The nanobody covered a largely helical patch of the CRISPR-associated endoribonuclease Cas2 from Methanosarcinaceae, where two adjacent tyrosines lie among hydrophobic and charged side chains. All structures here were predicted, and every effect on binding was computed from them rather than measured.

Target: MFLPSKYIVVAYDIENDRTRLQIADILQYYGLMRIQYSVFAGEIPSNKINELSSLLFDSNLAETDNITVFPLCRECLNNVLTLEPLPQEIKHLSL

Starting nanobody: QVQLQESGGGLVEAGGSLRLSCLGSGLTESIKIWGWFRQAPGKEREFVASIFSSDDYTNYADSVKGRFTISRDNAKNTVYLQMSSLKPEDTAVYYCAGHRGGEPSVWGQGTQVTVSS

The predicted pose of the binder on its target:
């Protein structure tokens, strides 16, 4: 038996260095991997998405800061166009 | 009011194994996620593994998957990192960390792991 999971992408634009490091630490605790300077991606249990989003949004953010969480469906994930493979891609799909 | 103390670091030959321990003291129930990070000289701190207090859900960096295992002994307020098939690139200071929700992580002092070839 396995927990339902969702592939998510998190992108942020944060000016304060300390806040930015804290956001990156939180994302890593949840198992997301950095794919670009301010973009993390990975698979997490569906029941942890709201908790993660609340922690990110409740951080000490400036008015110019932003954080966006993109949950992807399986079809969308399978069709992502990327130079480097996404972390934690599902390898058993051969469609 | 939470303190973390790592132990178990040392010198080990490539292919060997080592178990790190992280002992929590104080208000350890405030820690929602325990983690291991590492920092090699001249490099940035790197995530290694995490474990959630609520359900023991675990995460690993790709570079350590299949070789390292994080686990928890709640009765001893201790988190472990079992390292196997060690490589010279695993050489680093390993830090235990605890995320308490809405606050910066609590960090231990670090323990040196050196993998010789």
């Amino acid at each position: 038996m396995f927990l339902p999971s969702k592939y998510i992408v998190v992108a942020y634009d944060i000016e304060n260095d300390r806040t930015r490091l804290q956001i990156a630490d939180i994302l890593q605790y949840y198992g997301l991997m950095r794919i670009q300077y301010s973009v993390f991606a990975g698979e997490i249990p569906s029941n942890k998405i709201n908790e993660l989003s609340s922690l990110l949004f409740d951080s000490n953010l400036a008015e110019t800061d932003n954080i966006t969480v993109f949950p992807l469906c399986r079809e969308c994930l399978n069709n992502v166009l990327t130079l480097e493979p996404l972390p934690q891609e599902i390898k058993h799909l051969s469609l | 009011q939470v303190q973390l103390q790592e132990s178990g670091g040392g010198l080990v030959e490539a292919g060997g194994s080592l178990r790190l321990s992280c002992l929590g003291s104080g208000l350890t129930e405030s820690i929602k996620i325990w983690g291991w990070f590492r920092q090699a000289p001249g490099k940035e701190r790197e995530f290694v593994a995490s474990i959630f207090s609520s359900d023991d859900y675990t995460n690993y960096a790709d570079s350590v998957k299949g070789r390292f295992t994080i686990s928890r002994d709640n009765a001893k307020n201790t988190v472990y990192l079992q390292m196997s098939s060690l490589k010279p690139e695993d050489t680093a200071v390993y830090y235990c960390a605890g995320h308490r929700g809405g606050e910066p992580s609590v960090w231990g002092q670090g323990t040196q792991v050196t993998v010789s070839s």

Numbering is sequential along each chain, with no antibody scheme. The target's Tyr29 sat at the centre, touched by all three CDRs and the framework. On either side, the target's Asp25 and Lys48 formed salt bridges with the binder's Arg45 and Asp55, respectively.

## Trial 1: CDR1 and CDR3

Lysine 32 went to asparagine, histidine 99 to arginine, glycine 101 to tryptophan and serine 105 to aspartate. Lys32 had no stable contact. His99 lay against the target's Ile26, Tyr29 and Leu55, Gly101 grazed Leu55, and Ser105 hydrogen-bonded to Tyr29.

The substitutions sharply reduced predicted affinity. No reliable pose emerged, and no single mutation could be blamed.

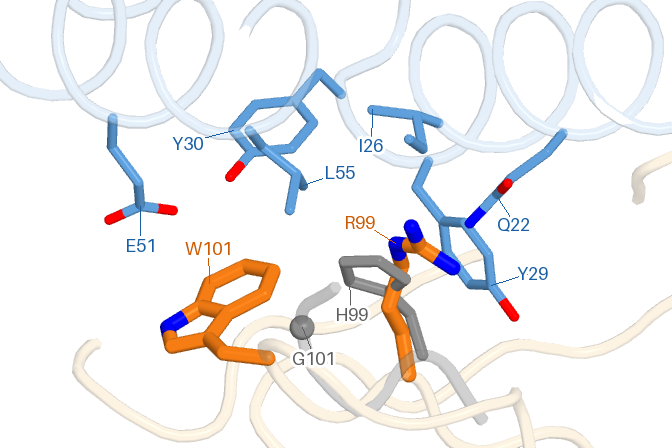
Histidine 99 to arginine and glycine 101 to tryptophan near the target's Ile26, Tyr29 and Leu55, with old side chains gray, new ones orange and target residues blue. These views use one predicted model apiece and draw its polar contacts as dashes; the text counts only contacts that most of the models share.

## Trial 2: Positions 52, 55, 57 and 102

Phenylalanine 52 became valine, aspartate 55 glutamate, tyrosine 57 leucine and glycine 102 tryptophan. The first three surrounded the target's Lys48, with Phe52 also touching Tyr30 and Tyr57 touching Pro45. Gly102 brushed Leu55.

In modelled binding, this was a long step backward. The placement was uncertain, perhaps because two broad aromatic faces had been removed together.

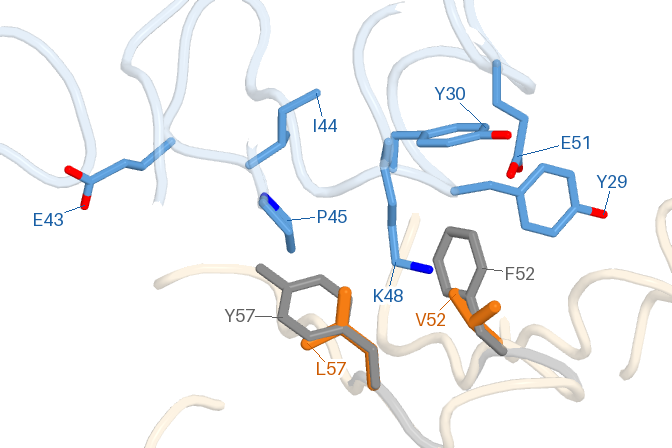
Tyrosine 57 to leucine and phenylalanine 52 to valine, overlaid on the earlier pose beside the target's Tyr30, Pro45 and Lys48.

## Trial 3: Positions 50, 52, 103 and 105

The mutations were serine 50 to valine, phenylalanine 52 to leucine, glutamate 103 to aspartate and serine 105 to asparagine. Both serines hydrogen-bonded to the target's Tyr29, Ser50 to its backbone. Phe52 contacted Tyr30 and Lys48, and Glu103 skimmed Gln22.

The variant's predicted affinity fell steeply, with no dependable pose. Valine cannot replace serine's side-chain hydrogen bond, which may have contributed.

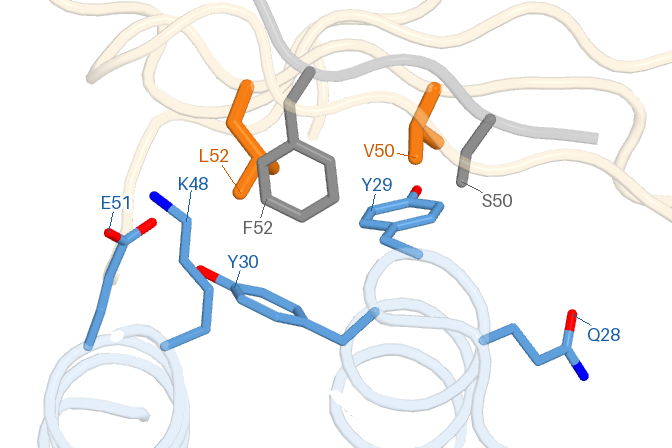
Phenylalanine 52 to leucine and serine 50 to valine near the target's Tyr29, Tyr30 and Lys48.

## Trial 4: Positions 54 and 59

Serine 54, at the fringe of the target's Lys48, was changed to valine, and asparagine 59 to aspartate. Asn59 hydrogen-bonded to the target's Tyr29 backbone and rested on Gly31.

Computed binding was far worse, and the complex was poorly defined. If Asn59 donated its bond to a carbonyl, aspartate could not have done the same.

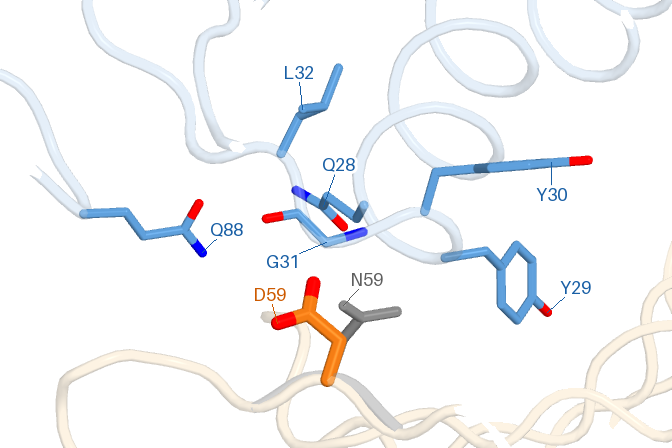
Asparagine 59 to aspartate, overlaid on the earlier pose by the target's Tyr29 and Gly31.

## Trial 5: Positions 52 and 103

Phenylalanine 52, lying on the target's Tyr30 and Lys48, became histidine. Glutamate 103, only brushing Gln22, became phenylalanine.

The pair enhanced predicted affinity and entered the working design. His52 stayed against the target's Tyr30 while hydrogen-bonding to Lys48 and the Tyr29 backbone. Phe103 still only skimmed Gln22. The binder's Phe47 gained contact with Tyr29, and Ser105 lost its bond there. Histidine's flat ring with polar nitrogens plausibly suited this mixed pocket, though neither mutation was tested alone.

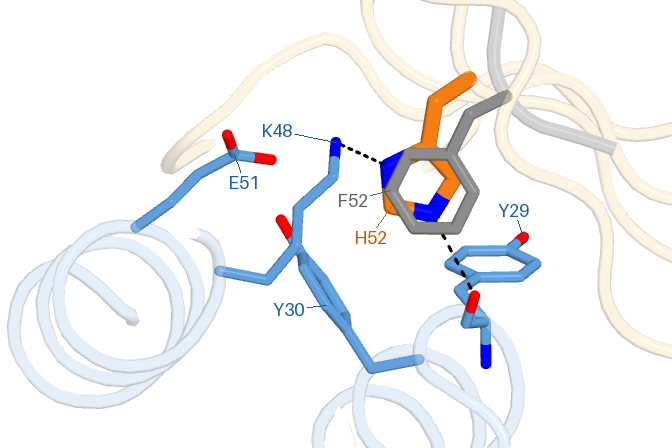
Phenylalanine 52 to histidine among the target's Tyr29, Tyr30 and Lys48.

## Trial 6: Positions 59 and 99

Asparagine 59 went to threonine and histidine 99 to leucine. Asn59 bonded to the target's Tyr29 backbone and touched Tyr30 and Gly31, while His99 contacted Ile26, Tyr29 and Leu55.

For predicted binding, this was a large retreat from the working design. No trustworthy pose remained. Threonine may have been too short to make the backbone bond.

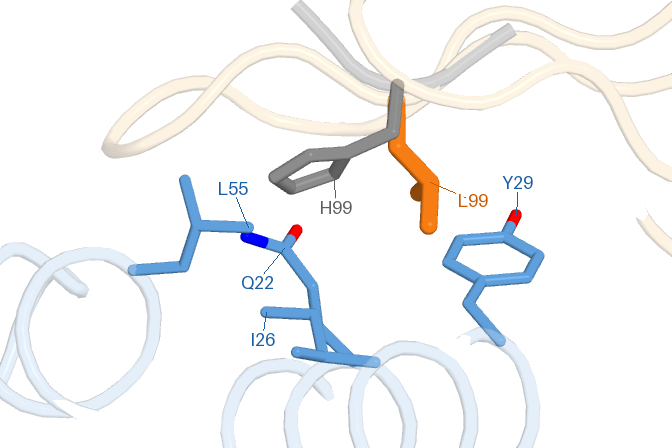
Histidine 99 to leucine, overlaid on the earlier pose near the target's Ile26, Tyr29 and Leu55.

## Trial 7: Positions 55 and 102

Aspartate 55, the salt-bridge partner of the target's Lys48, became asparagine. Glycine 102, grazing the target's Asp58, became proline.

The variant's modelled affinity decreased greatly. Asn55 hardly reached Lys48, and Pro102 only brushed the target's Asp58 and Asn60. The binder's Asn59 gained packing on Tyr29, but His52 lost its Lys48 bond and His99 left Leu55. Removing the charge probably loosened the hold on the lysine, although proline may also have distorted CDR3.

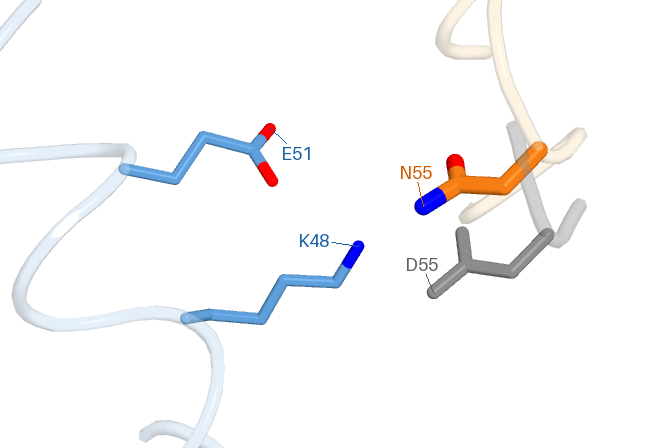
Aspartate 55 to asparagine beside the target's Lys48 and Glu51.

## Trial 8: Positions 99 and 103

Histidine 99, against the target's Ile26, Tyr29 and Leu55, was changed to tyrosine. Phenylalanine 103, at the edge of Gln22, was changed to isoleucine.

With these mutations, predicted binding was much worse. The model gave no firm placement; the larger ring at 99 may have crowded the site.

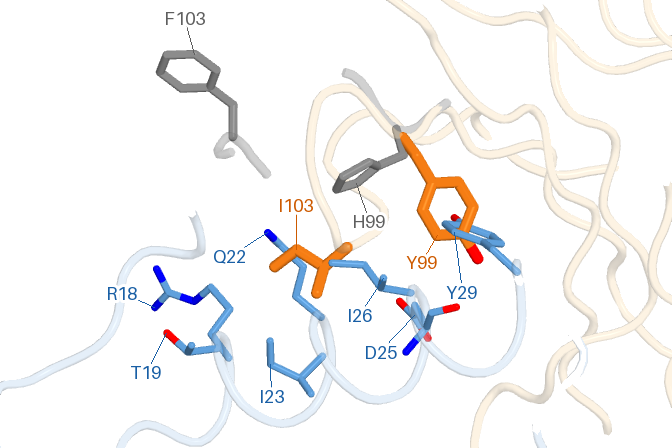
Histidine 99 to tyrosine and phenylalanine 103 to isoleucine, overlaid on the earlier pose near the target's Gln22, Ile26 and Tyr29.

## Trial 9: Positions 58, 99, 100 and 104

Threonine 58 became isoleucine, histidine 99 methionine, arginine 100 valine and proline 104 serine. His99 contacted the target's Ile26, Tyr29 and Leu55, Pro104 grazed Gln22, and the other two had no lasting contact.

The substitutions raised predicted affinity, and all four joined the working design. Met99 lay on Tyr29 and Leu55, while Ile58, Val100 and Ser104 made no stable contact. The binder's Phe103 now settled onto the target's Gln22, Ile23 and Ile26. A flexible methionine and the loss of proline may together have let CDR3 seat that ring on the helix.

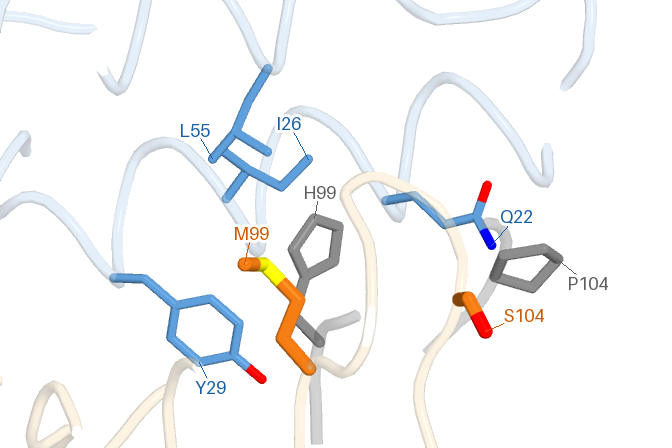
Histidine 99 to methionine and proline 104 to serine near the target's Gln22, Ile26, Tyr29 and Leu55.

## Trial 10: Positions 33 and 50

Isoleucine 33, resting on the target's Tyr29 and Tyr30, went to arginine. Serine 50, packed against Tyr29 and bonded to its backbone, went to glycine.

In computed binding, this was a major step backward. Arg33 kept both tyrosine contacts, adding a hydrogen bond to Tyr30 and a salt bridge to the target's Glu51, and His52 gained packing on Lys48. However, Gly50 scarcely touched Tyr29, Met99 left Leu55, and Phe103 lost a backbone hydrogen bond to Gln22. The new polar contacts apparently could not offset a looser centre.

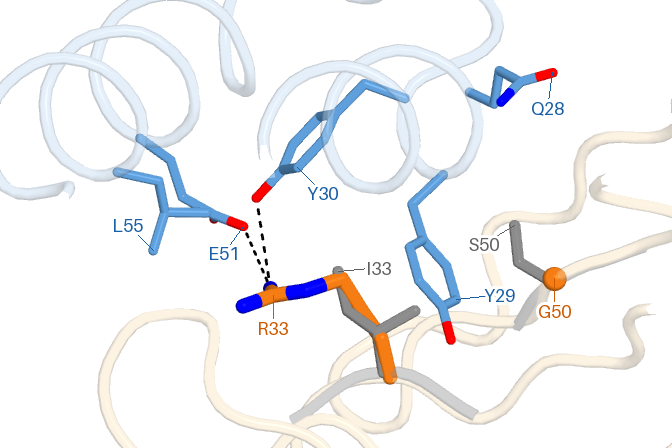
Isoleucine 33 to arginine and serine 50 to glycine by the target's Tyr29, Tyr30 and Glu51.

## Trial 11: Positions 33, 50, 55 and 99

The mutations were isoleucine 33 to valine, serine 50 to tyrosine, aspartate 55 to glutamate and methionine 99 to glutamate. Ile33, Ser50 and Met99 all touched the target's Tyr29, and Asp55 paired with Lys48.

Predicted affinity dropped heavily, leaving no credible pose. Bulk at 50 and an acid beside the target's Leu55 were both plausible causes.

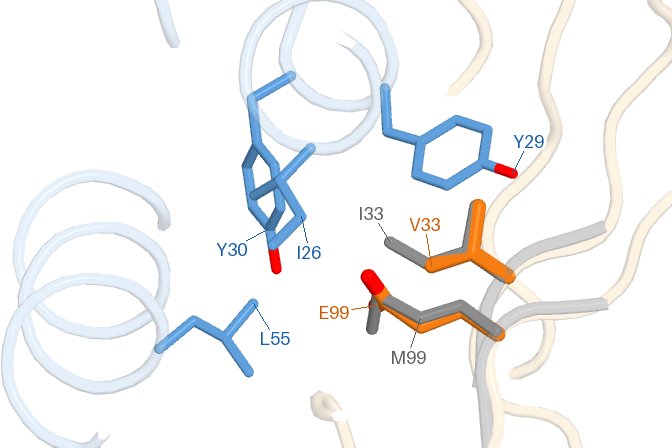
Methionine 99 to glutamate and isoleucine 33 to valine, overlaid on the earlier pose near the target's Tyr29, Tyr30 and Leu55.

## Trial 12: Positions 35 and 57

Glycine 35, just touching the target's Tyr29, became threonine, and tyrosine 57 became serine. Tyr57 lay across the target's Tyr30, Pro45 and Lys48 and hydrogen-bonded to the Tyr30 backbone.

Modelled binding was far worse, with the pose unresolved. Serine presumably could not span that surface, and threonine may have crowded Tyr29.

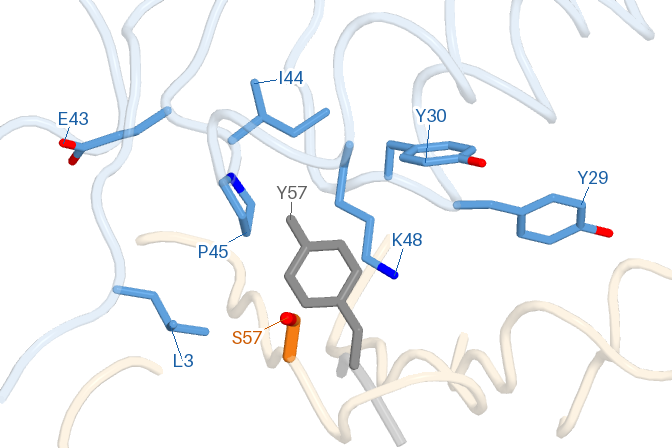
Tyrosine 57 to serine near the target's Tyr30, Pro45 and Lys48.

## Trial 13: Positions 59 and 99

Asparagine 59 and methionine 99 both went to leucine. Asn59 bonded to the target's Tyr29 backbone and touched Gly31, while Met99 contacted Tyr29 and Leu55.

The substitutions greatly reduced predicted affinity. Leu59 touched the target's Tyr30, Gly31 and Lys91 without the hydrogen bond, and Leu99 kept only Tyr29. The binder's Phe47 and Ser50 lost their packing on Tyr29, and Tyr57 its backbone bond, suggesting that the grip on both tyrosines had slipped.

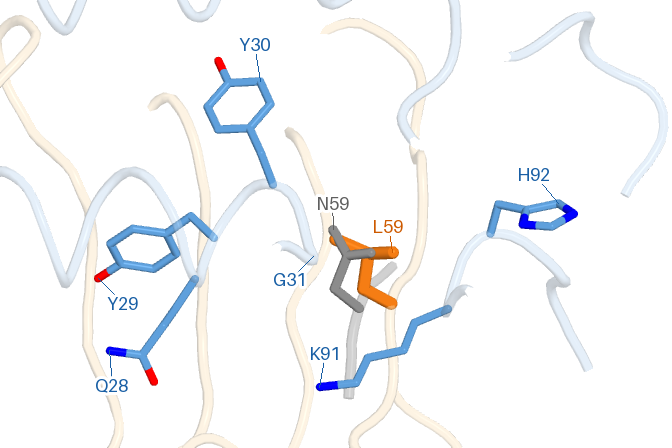
Asparagine 59 to leucine beside the target's Tyr30, Gly31 and Lys91.

## Trial 14: Positions 29, 52, 54 and 99

The binder's glutamate 29 became aspartate, histidine 52 phenylalanine, serine 54 aspartate and methionine 99 arginine. Glu29 had no stable contact. His52 touched the target's Tyr30 and bonded to Tyr29 and Lys48, Ser54 grazed Lys48, and Met99 lay on Tyr29 and Leu55.

Predicted binding was a step down from the working design. Neither new aspartate held a contact. Phe52 rested on Tyr30 and Lys48 without hydrogen bonds, and Arg99 met Ile26 and Leu55 but not Tyr29. Phe103 gained the target's Leu55 and Leu56 but lost its Gln22 bond, and Tyr57 lost its packing on Tyr30. The forfeited hydrogen bonds probably contributed.

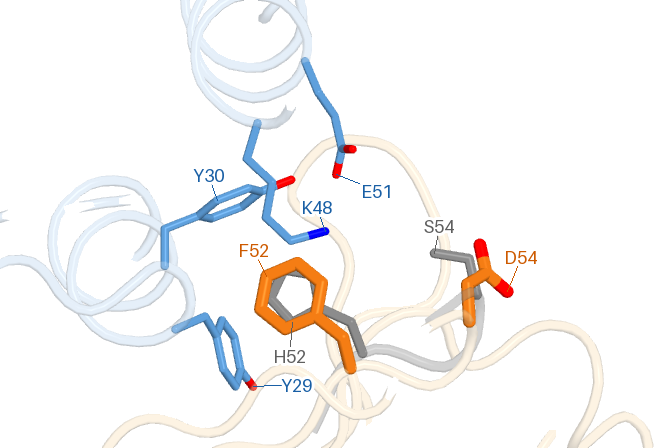
Histidine 52 to phenylalanine and serine 54 to aspartate near the target's Tyr29, Tyr30 and Lys48.

## Trial 15: Positions 33 and 52

Isoleucine 33 went to tryptophan and histidine 52 to aspartate. Both contacted the target's Tyr29 and Tyr30, and His52 also bonded to Lys48.

The variant's computed affinity decreased sharply, and no convincing pose was found. Tryptophan may have been too large, while aspartate offered Tyr30 no ring.

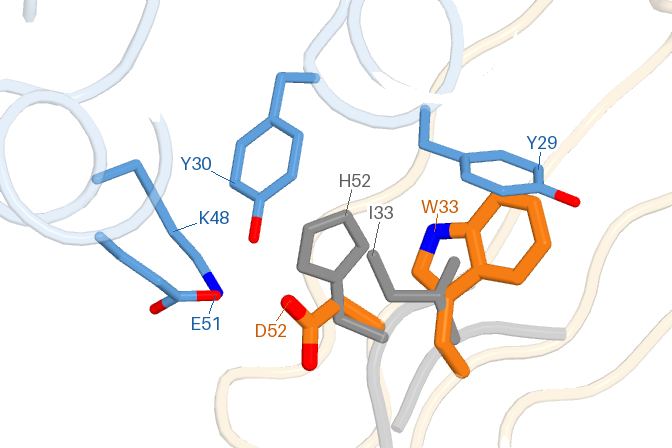
Isoleucine 33 to tryptophan and histidine 52 to aspartate, overlaid on the earlier pose by the target's Tyr29, Tyr30 and Lys48.

## Trial 16: Positions 54, 55, 57 and 59

Serine 54 became glycine, aspartate 55 glutamate, tyrosine 57 arginine and asparagine 59 isoleucine. The first three touched the target's Lys48, Ser54 only lightly. Tyr57 and Asn59 bonded to the backbones of Tyr30 and Tyr29, respectively.

With this set, predicted binding was much worse and the placement unreliable. Isoleucine could not supply asparagine's bond, and arginine may have repelled Lys48.

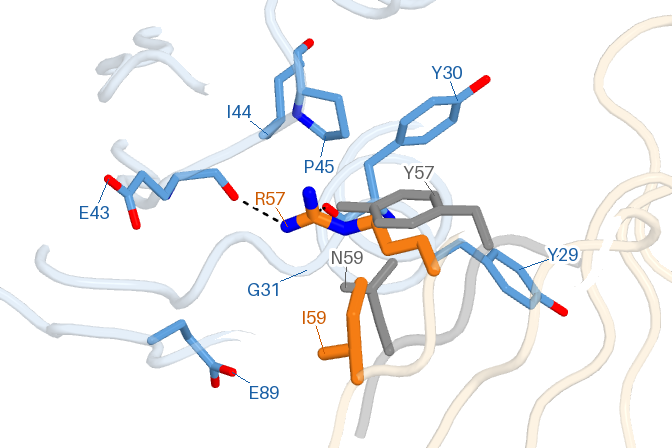
Tyrosine 57 to arginine and asparagine 59 to isoleucine near the target's Tyr29, Tyr30 and Pro45.

## What the target wants

The best design came from trial 9 and carried His52, Ile58, Met99, Val100, Phe103 and Ser104. It had a confidently modelled interface and was predicted to bind far better than the starting nanobody.

Final nanobody: QVQLQESGGGLVEAGGSLRLSCLGSGLTESIKIWGWFRQAPGKEREFVASIHSSDDYINYADSVKGRFTISRDNAKNTVYLQMSSLKPEDTAVYYCAGMVGGFSSVWGQGTQVTVSS

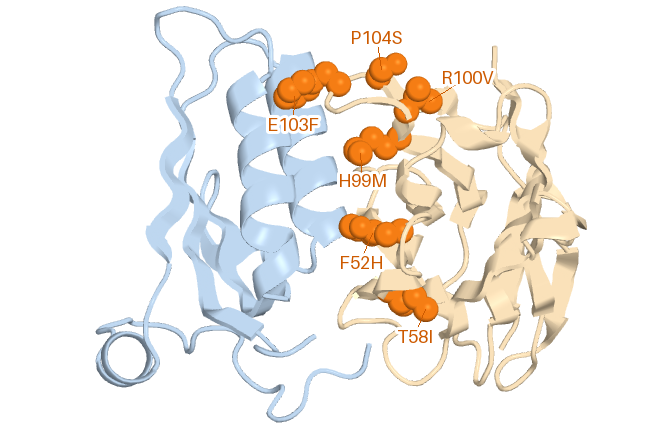
The final complex, with the target pale blue, the binder pale orange and side chains that differ from the start as orange spheres.

The predictions favored enclosing the target's Tyr29 and Tyr30 with the binder's hydrophobic Ile33, Phe37, Phe47 and Met99, while polar CDR2 side chains engaged their backbone: a small Ser50, the rings of His52 and Tyr57, and the amide of Asn59. In CDR3, they favored flexible methionine at 99 against the target's Leu55, and an aromatic at 103 against Thr19, Gln22, Ile23 and Ile26. Salt bridges lined the rim, from the binder's Arg45, Asp55 and Lys65 to the target's Asp25, Lys48 and Glu89, respectively.

They disfavored replacing Ser50, Asp55, Tyr57 or Asn59, putting non-aromatic residues at 52, and enlarging position 33. Since mutations always came in groups, these preferences remain inferences, but no variant that gave up a CDR2 hydrogen bond to the target's backbone was predicted to bind better.